The target is a ribosome maturation factor RimP N-terminal domain-containing protein from Bacillota.

Target sequence: MKEKIIEAVGNRLDKLEVWIDDVRLTREGTEETLEIVLDSKDMIDLQKVVMATRIINPILDKIDLIDHAYTLDVYAKEKGVEKDA

Starting antibody Fv, with heavy (HC) and light (LC) chains each numbered sequentially: VH: EVQLQESGPSLVKPSQTLSLTCSVTGDSSRRYEVSWIRKFPGNKLEYMGYIFANGIINYHPSLKSRISITRDTSKNQHYLQLSSVTTEDTATYYCANVPSGYWGEGTLVTVSA VL: DIVLTQSPATLSVTPGDSVSLSCRASQSVYDFLHWYQQKSHESPRLLIKYASTRVSGIPSRFSGSGSGTDFTLSINSVETEDFGMYFCQQSYGLLMTFGGGTKLEIK

Backbone model:
């Protein structure tokens, strides 16, 4: 799943200087959420999250990997918690 | 695929609050932002504001003091309220997901005494 | 906010003519520029996304070009069904905006 989403997105996020760091499918009760975690060299502001979501959403419709309704949550990887070694 | 449909009154008096509902259906309906757009007489489009799938809301600055966009996720309905209307708010109102090209049919709202 | 200026405001043509519609942004929107068609009594219809990508089902006579601040929608051999309003729309800013529109009308 993650690999197919990353492949379908391709270089379309490059203009935002962000990339997909992780893709997760989580369930809480009856709610299923597809999480897409973005990463970048710098901080990712709200504008970039919004723009990335607008790019990703139609691609998800086209590849149609999940055959039922789900919530999409696109968000930035937290930089202050994870350090480069 | 997403389907959107606007509903609400077609006539509102000046100084009242315009209230519209957008009903959203389809398998992708939980993923898309919902925007409100209006088309004035004279074919000018104005992006009024949106609510993102995660609940983040943004309004056009010129409307910020008068506009409210809310939703009921259990009903998959979105609501537009525009307070203190004048005849200059007469327009066709759309709810849409603009980036993907999914638009409602639009509803004409006339503000008149 | 990002202002999109469309020109001309009105374009009068005969079916079979080829035309170009212009959209200029007040700041770079990269390729985050889209084109819509709206006919009387219809909802807007997305034609071109990301400056140059034709949406599935849109006739090949429609094409888009440009990046940054200057964008063009081209219609090769206008058909009678093409008359109506054309809007550009940017998705680069947090608040999306539309151009003022170009009316394509029969001469």
């Amino acid at each position: 799943m993650k690999e197919k989403i990353i492949e379908a997105v391709g270089n379309r996020l490059d203009k935002l200087e962000v990339w997909i760091d992780d893709v997760r499918l989580t369930r809480e009760g009856t709610e299923e959420t597809l999480e897409i975690v973005l990463d970048s060299k710098d901080m990712i502001d709200l504008q970039k999250v919004v723009m990335a979501t607008r790019i990703i959403n139609p691609i998800l419709d086209k590849i149609d990997l999940i055959d039922h309704a789900y919530t999409l949550d696109v968000y930035a990887k937290e930089k202050g918690v994870e350090k480069d070694a | 695929e997403v389907q959107l449909q606007e509903s609400g009154p077609s006539l509102v008096k000046p100084s009242q609050t315009l209230s519209l509902t957008c009903s959203v259906t389809g398998d992708s309906s939980r993923r898309y932002e919902v925007s409100w757009i209006r088309k004035f007489p004279g074919n000018k489009l104005e992006y009024m504001g949106y609510i993102f799938a995660n609940g983040i809301i943004n309004y056009h600055p010129s409307l910020k003091s008068r506009i409210s966009i809310t939703r009921d996720t259990s009903k998959n309905q979105h609501y537009l309220q525009l307070s203190s209307v004048t005849t200059e708010d007469t327009a066709t109102y759309y709810c849409a997901n603009v980036p993907s090209g999914y638009w409602g049919e639009g509803t004409l709202v006339t503000v008149s005494a | 906010d990002i202002v999109l200026t469309q020109s001309p405001a009105t374009l009068s043509v005969t079916p079979g003519d080829s035309v170009s519609l212009s959209c200029r942004a007040s700041q770079s929107v990269y390729d985050f520029l889209h084109w819509y068609q709206q006919k009387s009594h219809e909802s807007p219809r997305l034609l071109i996304k990301y400056a140059s990508t034709r949406v599935s089902g849109i006739p090949s006579r429609f094409s888009g070009s440009g990046s940054g601040t200057d964008f063009t929608l081209s219609i090769n051999s206008v058909e009678t069904e093409d008359f109506g309003m054309y809007f550009c729309q940017q998705s680069y800013g947090l608040l999306m905006t539309f151009g003022g529109g170009t009316k394509l009308e029969i001469k």

All structures and changes in binding described here are computed predictions, not measurements.

Is binding lost with HC E33N + LC G93I, where E33 forms a salt bridge with target R54 and the G93 backbone hydrogen-bonds to the same arginine? Yes, predicted binding declines sharply. The variant cannot be placed reliably on the target, so its contacts are unknown. Lost charge pairing or crowding by isoleucine could each be responsible.

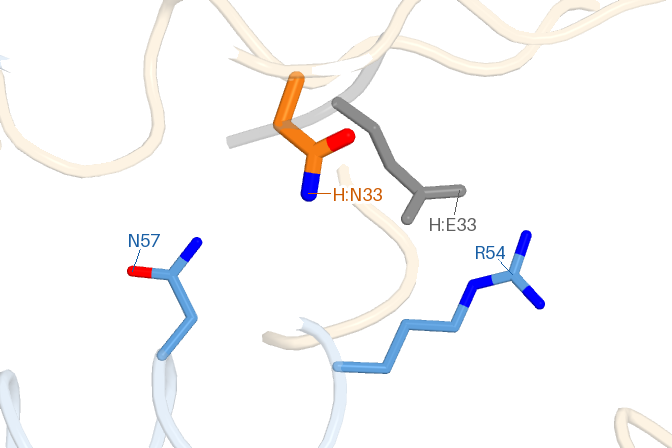
HC E33N, overlaid on the starting pose near target R54 and N57, with the old side chain gray, the new one orange and target residues blue. In every panel, a dashed line is a polar contact in that particular model; a bond that most other predictions lack is treated as absent in the text.

Is HC F52L + LC Y92F predicted to bind more strongly? F52 rests on target V50 and T53, while Y92 lies against target M51 and hydrogen-bonds to Q47 through its backbone. No, it appears comparable, and the starting design stays. F92 keeps both interactions, suggesting the hydroxyl is dispensable. L52 only grazes V50, but HC Y50 now meets target V50 and R54, perhaps compensating.

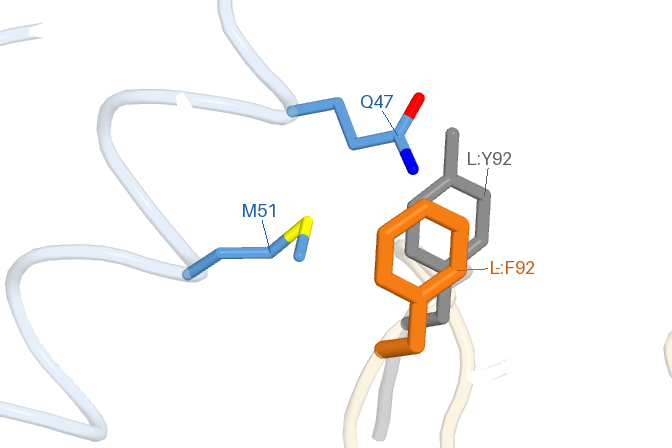
LC Y92F beside target Q47 and M51.

Does HC Y102F + LC F32Y hurt binding, given that Y102 only brushes target D61 and F32 sits against target K15, L16, M51 and I55? No, predicted binding is essentially unchanged, and neither substitution is kept. F102 remains peripheral, and Y32 retains L16 and M51, which may be enough packing.

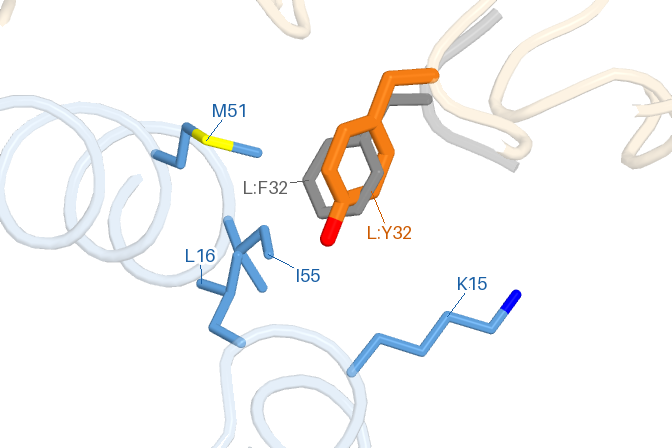
LC F32Y among target K15, L16, M51 and I55.

Is binding lost with HC S28G, which replaces a CDR-H1 serine that hydrogen-bonds to target D61? No, the prediction is a gain, and this becomes the working design. Glycine makes no lasting contact, but HC R31 now reaches target T71 and HC N54 hydrogen-bonds to target D73, while HC R30 leaves target A69 and Y70. A more flexible loop may let the heavy chain settle against the target's strand.

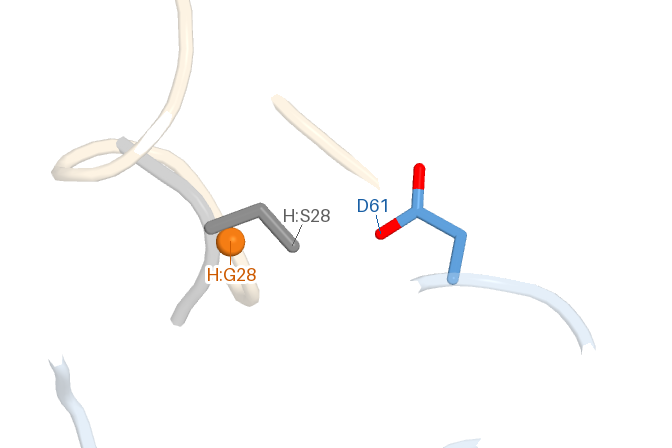
HC S28G near target D61.

Is HC A53P, at a CDR-H2 position that skims target T71 and L72, predicted to bind more strongly? No, it appears weaker than the working design. Proline touches the strand just as lightly, and HC R31 loses its packing on target L60 and T71. The light chain gains contacts with target R54 and Q47, so the pose may have shifted.

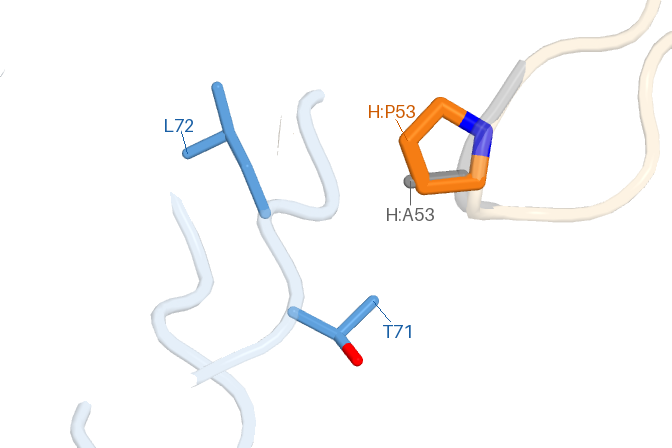
HC A53P next to target T71 and L72.

Does LC S91Y hurt binding, when the CDR-L3 serine only just reaches target M51 and R54? Yes, it is predicted to hurt. Y91 packs against M51 and its backbone hydrogen-bonds to R54, but HC R31 and HC N54 let go of target T71 and D73. The added bulk may improve local contact at the heavy chain's expense.

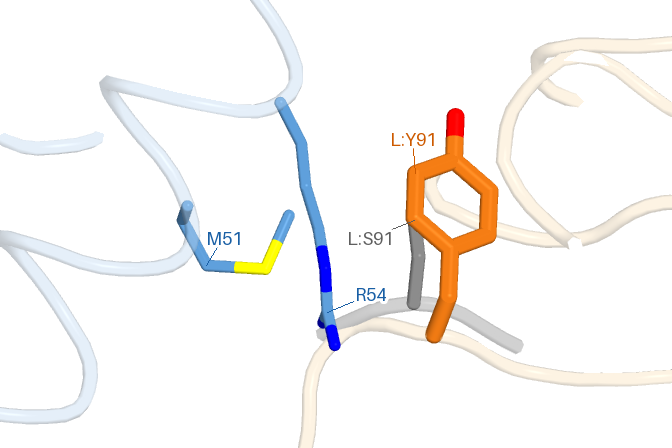
LC S91Y with target M51 and R54.

Is binding lost with LC S91T + LC Y92E, which alters that same serine and the tyrosine covering target M51? Yes, modelled binding declines. T91 adds little, and E92 gains a side-chain hydrogen bond to target Q47 but leaves M51. HC R31 also loses hydrogen bonds to target N57. A carboxylate is probably a poor partner for methionine, though the threonine may share the blame.

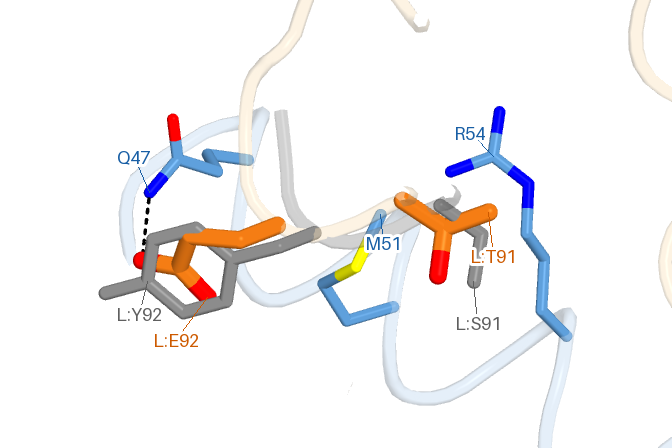
LC S91T + LC Y92E near target Q47, M51 and R54.

Is LC F32Y alone predicted to bind more strongly, with the CDR-L1 phenylalanine now resting on target K15, M51 and I55? No, it appears comparable, so phenylalanine stays. Tyrosine holds M51 and I55 and gives up K15. Either ring seems to serve this largely hydrophobic patch.

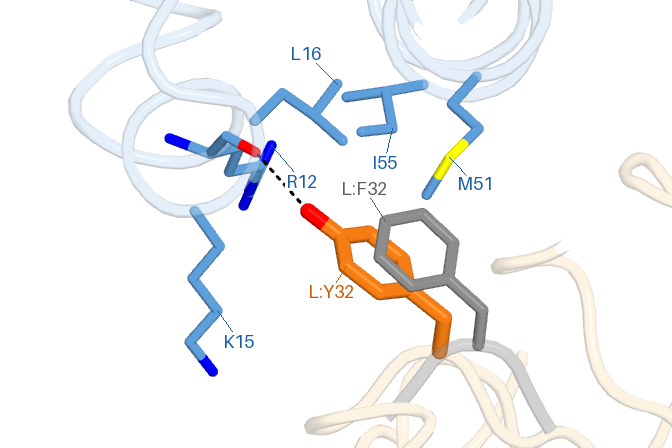
LC F32Y amid target R12, K15, L16, M51 and I55.

Does HC Y32E + LC Y92V hurt binding? Y32 packs against target N57 and D61 and hydrogen-bonds to D61, while Y92 contacts target Q47 and M51. Yes, it hurts in the prediction. V92 preserves its contacts, but E32 brings a negative charge close to D61, and HC R31 loses hydrogen bonds to N57. Repulsion is a likely cause, although the substitutions are not separated.

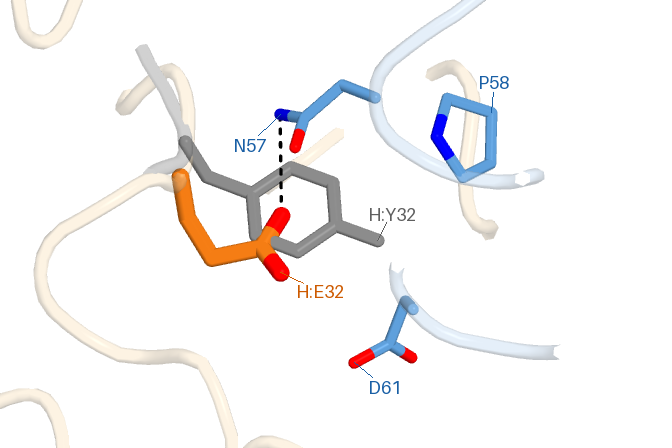
HC Y32E facing target N57, P58 and D61.

Is binding lost with HC E33Q, at the CDR-H1 glutamate paired with target R54? Yes, predicted binding falls steeply. Glutamine is nearly the same size but neutral, and it hardly meets R54, while HC R31 loses contacts with target N57 and T71. This single substitution points to the charge as important, consistent with the earlier result for the variant containing HC E33N.

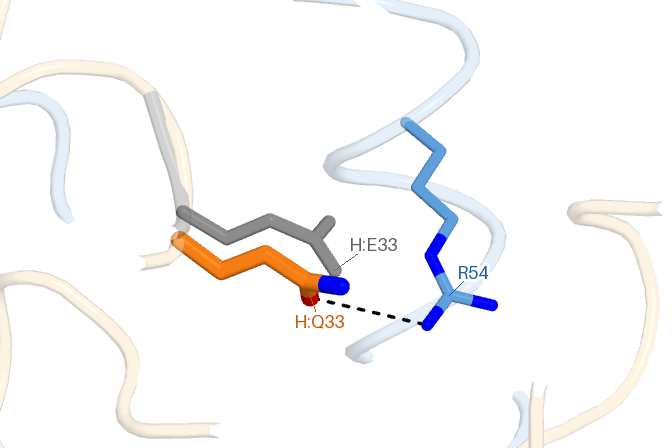
HC E33Q beside target R54.

Is HC A53N + LC L94V predicted to bind more strongly, where A53 skims target T71 and L72 and L94 packs against target L46 and V50? No, it appears to bind more weakly. N53 hydrogen-bonds to the L72 backbone, but neighboring HC N54 releases target D73. V94 trades its hydrophobic partners for target Q47 and a backbone hydrogen bond to R54. The new bonds apparently fail to repay those losses.

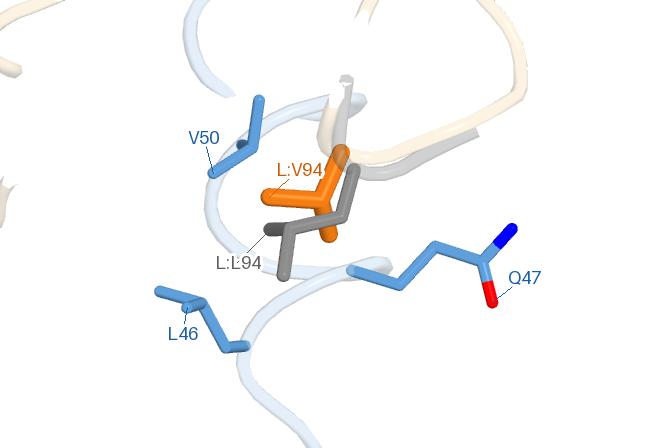
LC L94V near target L46, Q47 and V50.

Does HC Y32R + LC Y92F hurt binding, replacing the tyrosines that lie against target N57 and D61 and against target Q47 and M51, respectively? Yes, the modelled effect is harmful. R32 forms a salt bridge with D61 but lacks the ring's packing. F92 keeps M51 yet loses its backbone bond to Q47, and HC R31 leaves target L60. Complementary charge evidently does not guarantee a gain.

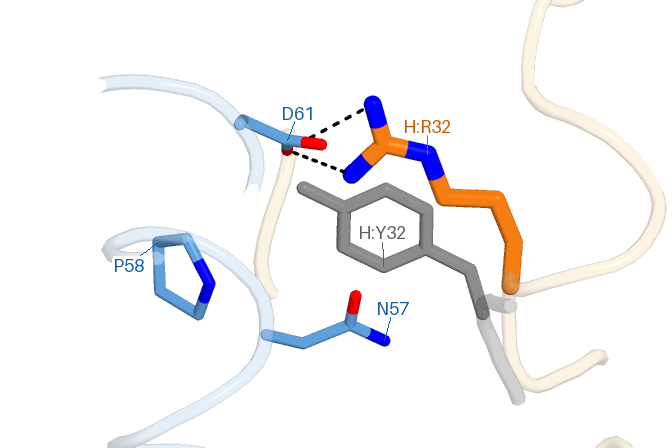
HC Y32R with target N57, P58 and D61.

Is binding lost with HC Y32K + HC F52I, where Y32 contacts target N57 and D61 and F52 covers target V50 and T53? No, it is predicted to be preserved, and the working design stays. K32 pairs with D61, and I52 keeps both contacts. HC R31 loses some packing, while HC R30, Y50 and A53 gain some. Position 52 seems to accept an aliphatic side chain.

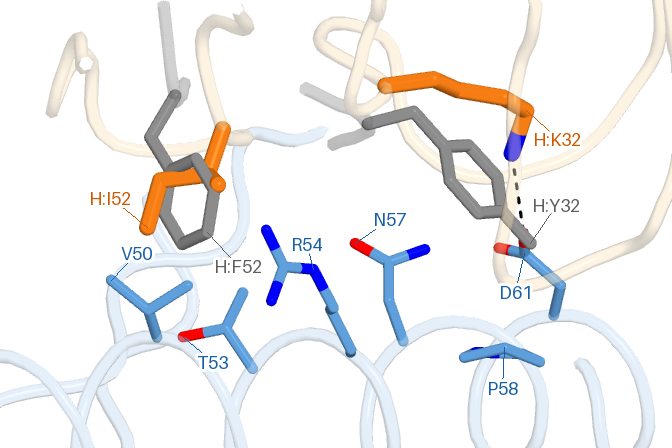
HC Y32K + HC F52I along target V50, T53, R54, N57, P58 and D61.

Is LC Y50Q + LC Y92D predicted to bind more strongly? Y50, in CDR-L2, brushes target R12, R54 and I55, and Y92 contacts target Q47 and M51. No, it appears far weaker. Q50 makes no stable contact, and D92 keeps only the backbone bond to Q47. As with glutamate, an acid here leaves M51 uncovered, though losing the other ring may also matter.

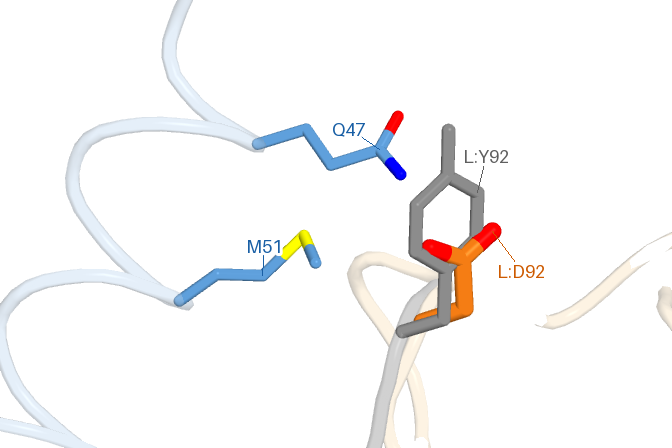
LC Y92D beside target Q47 and M51.

Does HC R31K + HC N54S hurt binding? R31 hydrogen-bonds to target N57 and Y70, pairs with D61 and packs against L60 and Y70 through L72, while HC N54 hydrogen-bonds to target D73. Yes, it is predicted to hurt. K31 only grazes Y70 and L72, and S54 touches D73 without the hydrogen bond. Lysine probably cannot reproduce the network of arginine's broad guanidinium group, but either substitution could contribute.

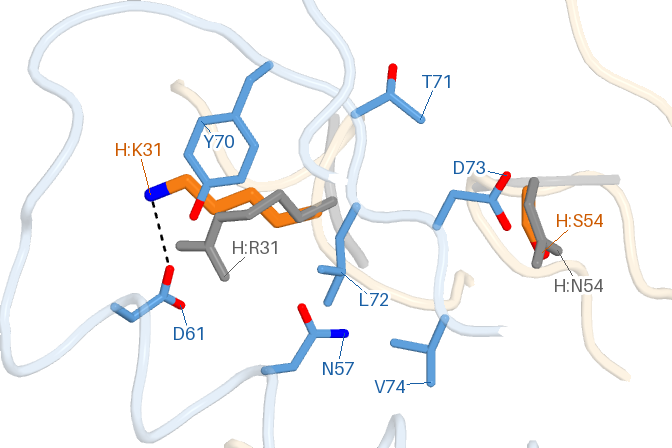
HC R31K + HC N54S near target N57, D61 and the Y70 to V74 stretch.

Is binding lost with LC L94Y, at the CDR-L3 leucine resting on target L46 and V50? Yes, computed binding drops sharply. Tyrosine keeps both contacts and adds target Q47, but HC R31 loses its hold on target L60, T71 and the N57 backbone. The larger ring may push the antibody out of position.

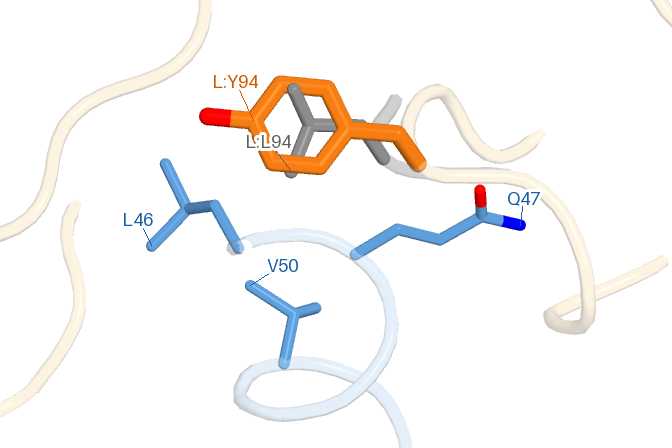
LC L94Y against target L46, Q47 and V50.

Is HC A53P + HC I57K predicted to bind more strongly, given that A53 skims target T71 and L72 and I57 makes no lasting target contact? Yes, it appears stronger and becomes the working design. P53 still only skims the strand, and K57 stays off the target. Since proline alone is unfavorable, the lysine makes the difference in this pairing, but the contacts do not explain how.

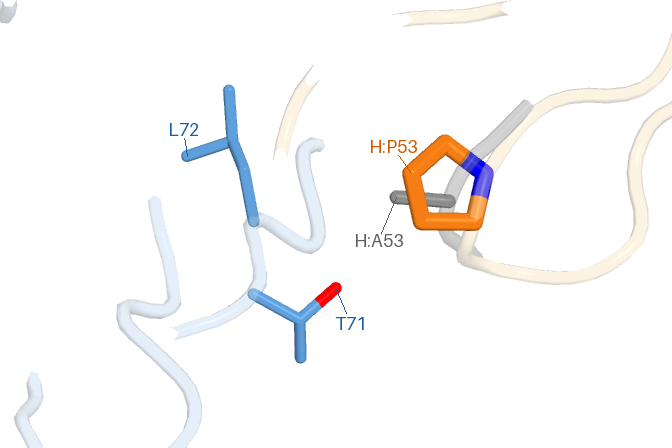
HC A53P beside target T71 and L72.

Does HC S100E, at a CDR-H3 serine with no stable target contact, hurt binding? No, it is predicted to help greatly, and the substitution is kept. E100 packs against target P58, extending the interface along the helix. An acid may also suit the vicinity of target R54, although no new salt bridge is modelled.

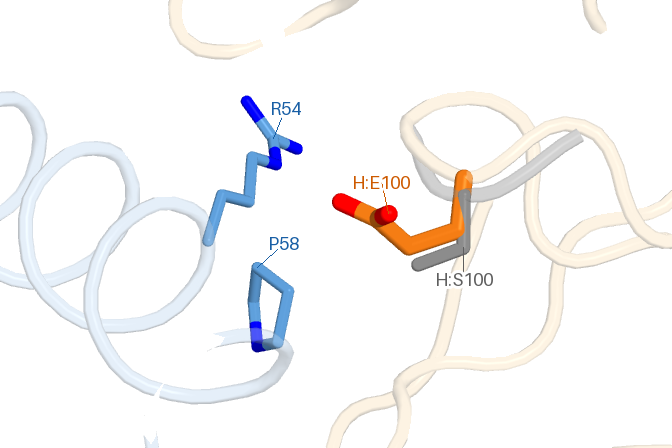
HC S100E near target R54 and P58.

The best design carries HC S28G + HC A53P + HC I57K + HC S100E. It is predicted to bind far better than the start, with a confidently modelled interface.

Its sequence is: VH: EVQLQESGPSLVKPSQTLSLTCSVTGDGSRRYEVSWIRKFPGNKLEYMGYIFPNGIKNYHPSLKSRISITRDTSKNQHYLQLSSVTTEDTATYYCANVPEGYWGEGTLVTVSA VL: DIVLTQSPATLSVTPGDSVSLSCRASQSVYDFLHWYQQKSHESPRLLIKYASTRVSGIPSRFSGSGSGTDFTLSINSVETEDFGMYFCQQSYGLLMTFGGGTKLEIK

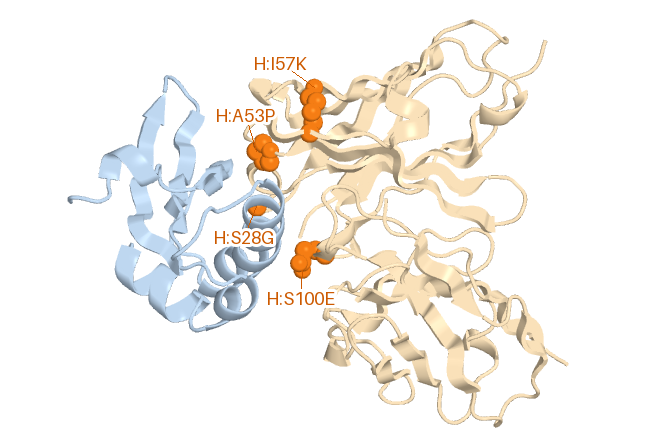
The final complex, with the target pale blue, the binder pale orange and side chains that differ from the start as orange spheres.

The predictions favor a binder that grips the target helix running from L46 to D61 and reaches the adjacent strand. Target R54 wants an acid at HC 33. Arginine at HC 31 bridges target N57, D61 and Y70 through L72, supported by tyrosine at HC 32 and asparagine at HC 54, which meets target D73. Glycine at HC 28 and glutamate at HC 100 are favored, and proline at HC 53 only together with lysine at HC 57.

The target's hydrophobic surface is best served by nonpolar side chains of suitable size: an aromatic ring at LC 32 and tyrosine at LC 92 over M51, leucine at LC 94 against L46, and a hydrophobic residue at HC 52 over V50 and T53. The predictions argue against neutralizing HC E33 or putting tyrosine at LC 91 or LC 94. Less firmly, because the evidence comes from paired substitutions, they disfavor acids at HC 32 or LC 92 and lysine at HC 31. A new local contact is seldom favored when it comes with a loosening of HC R31.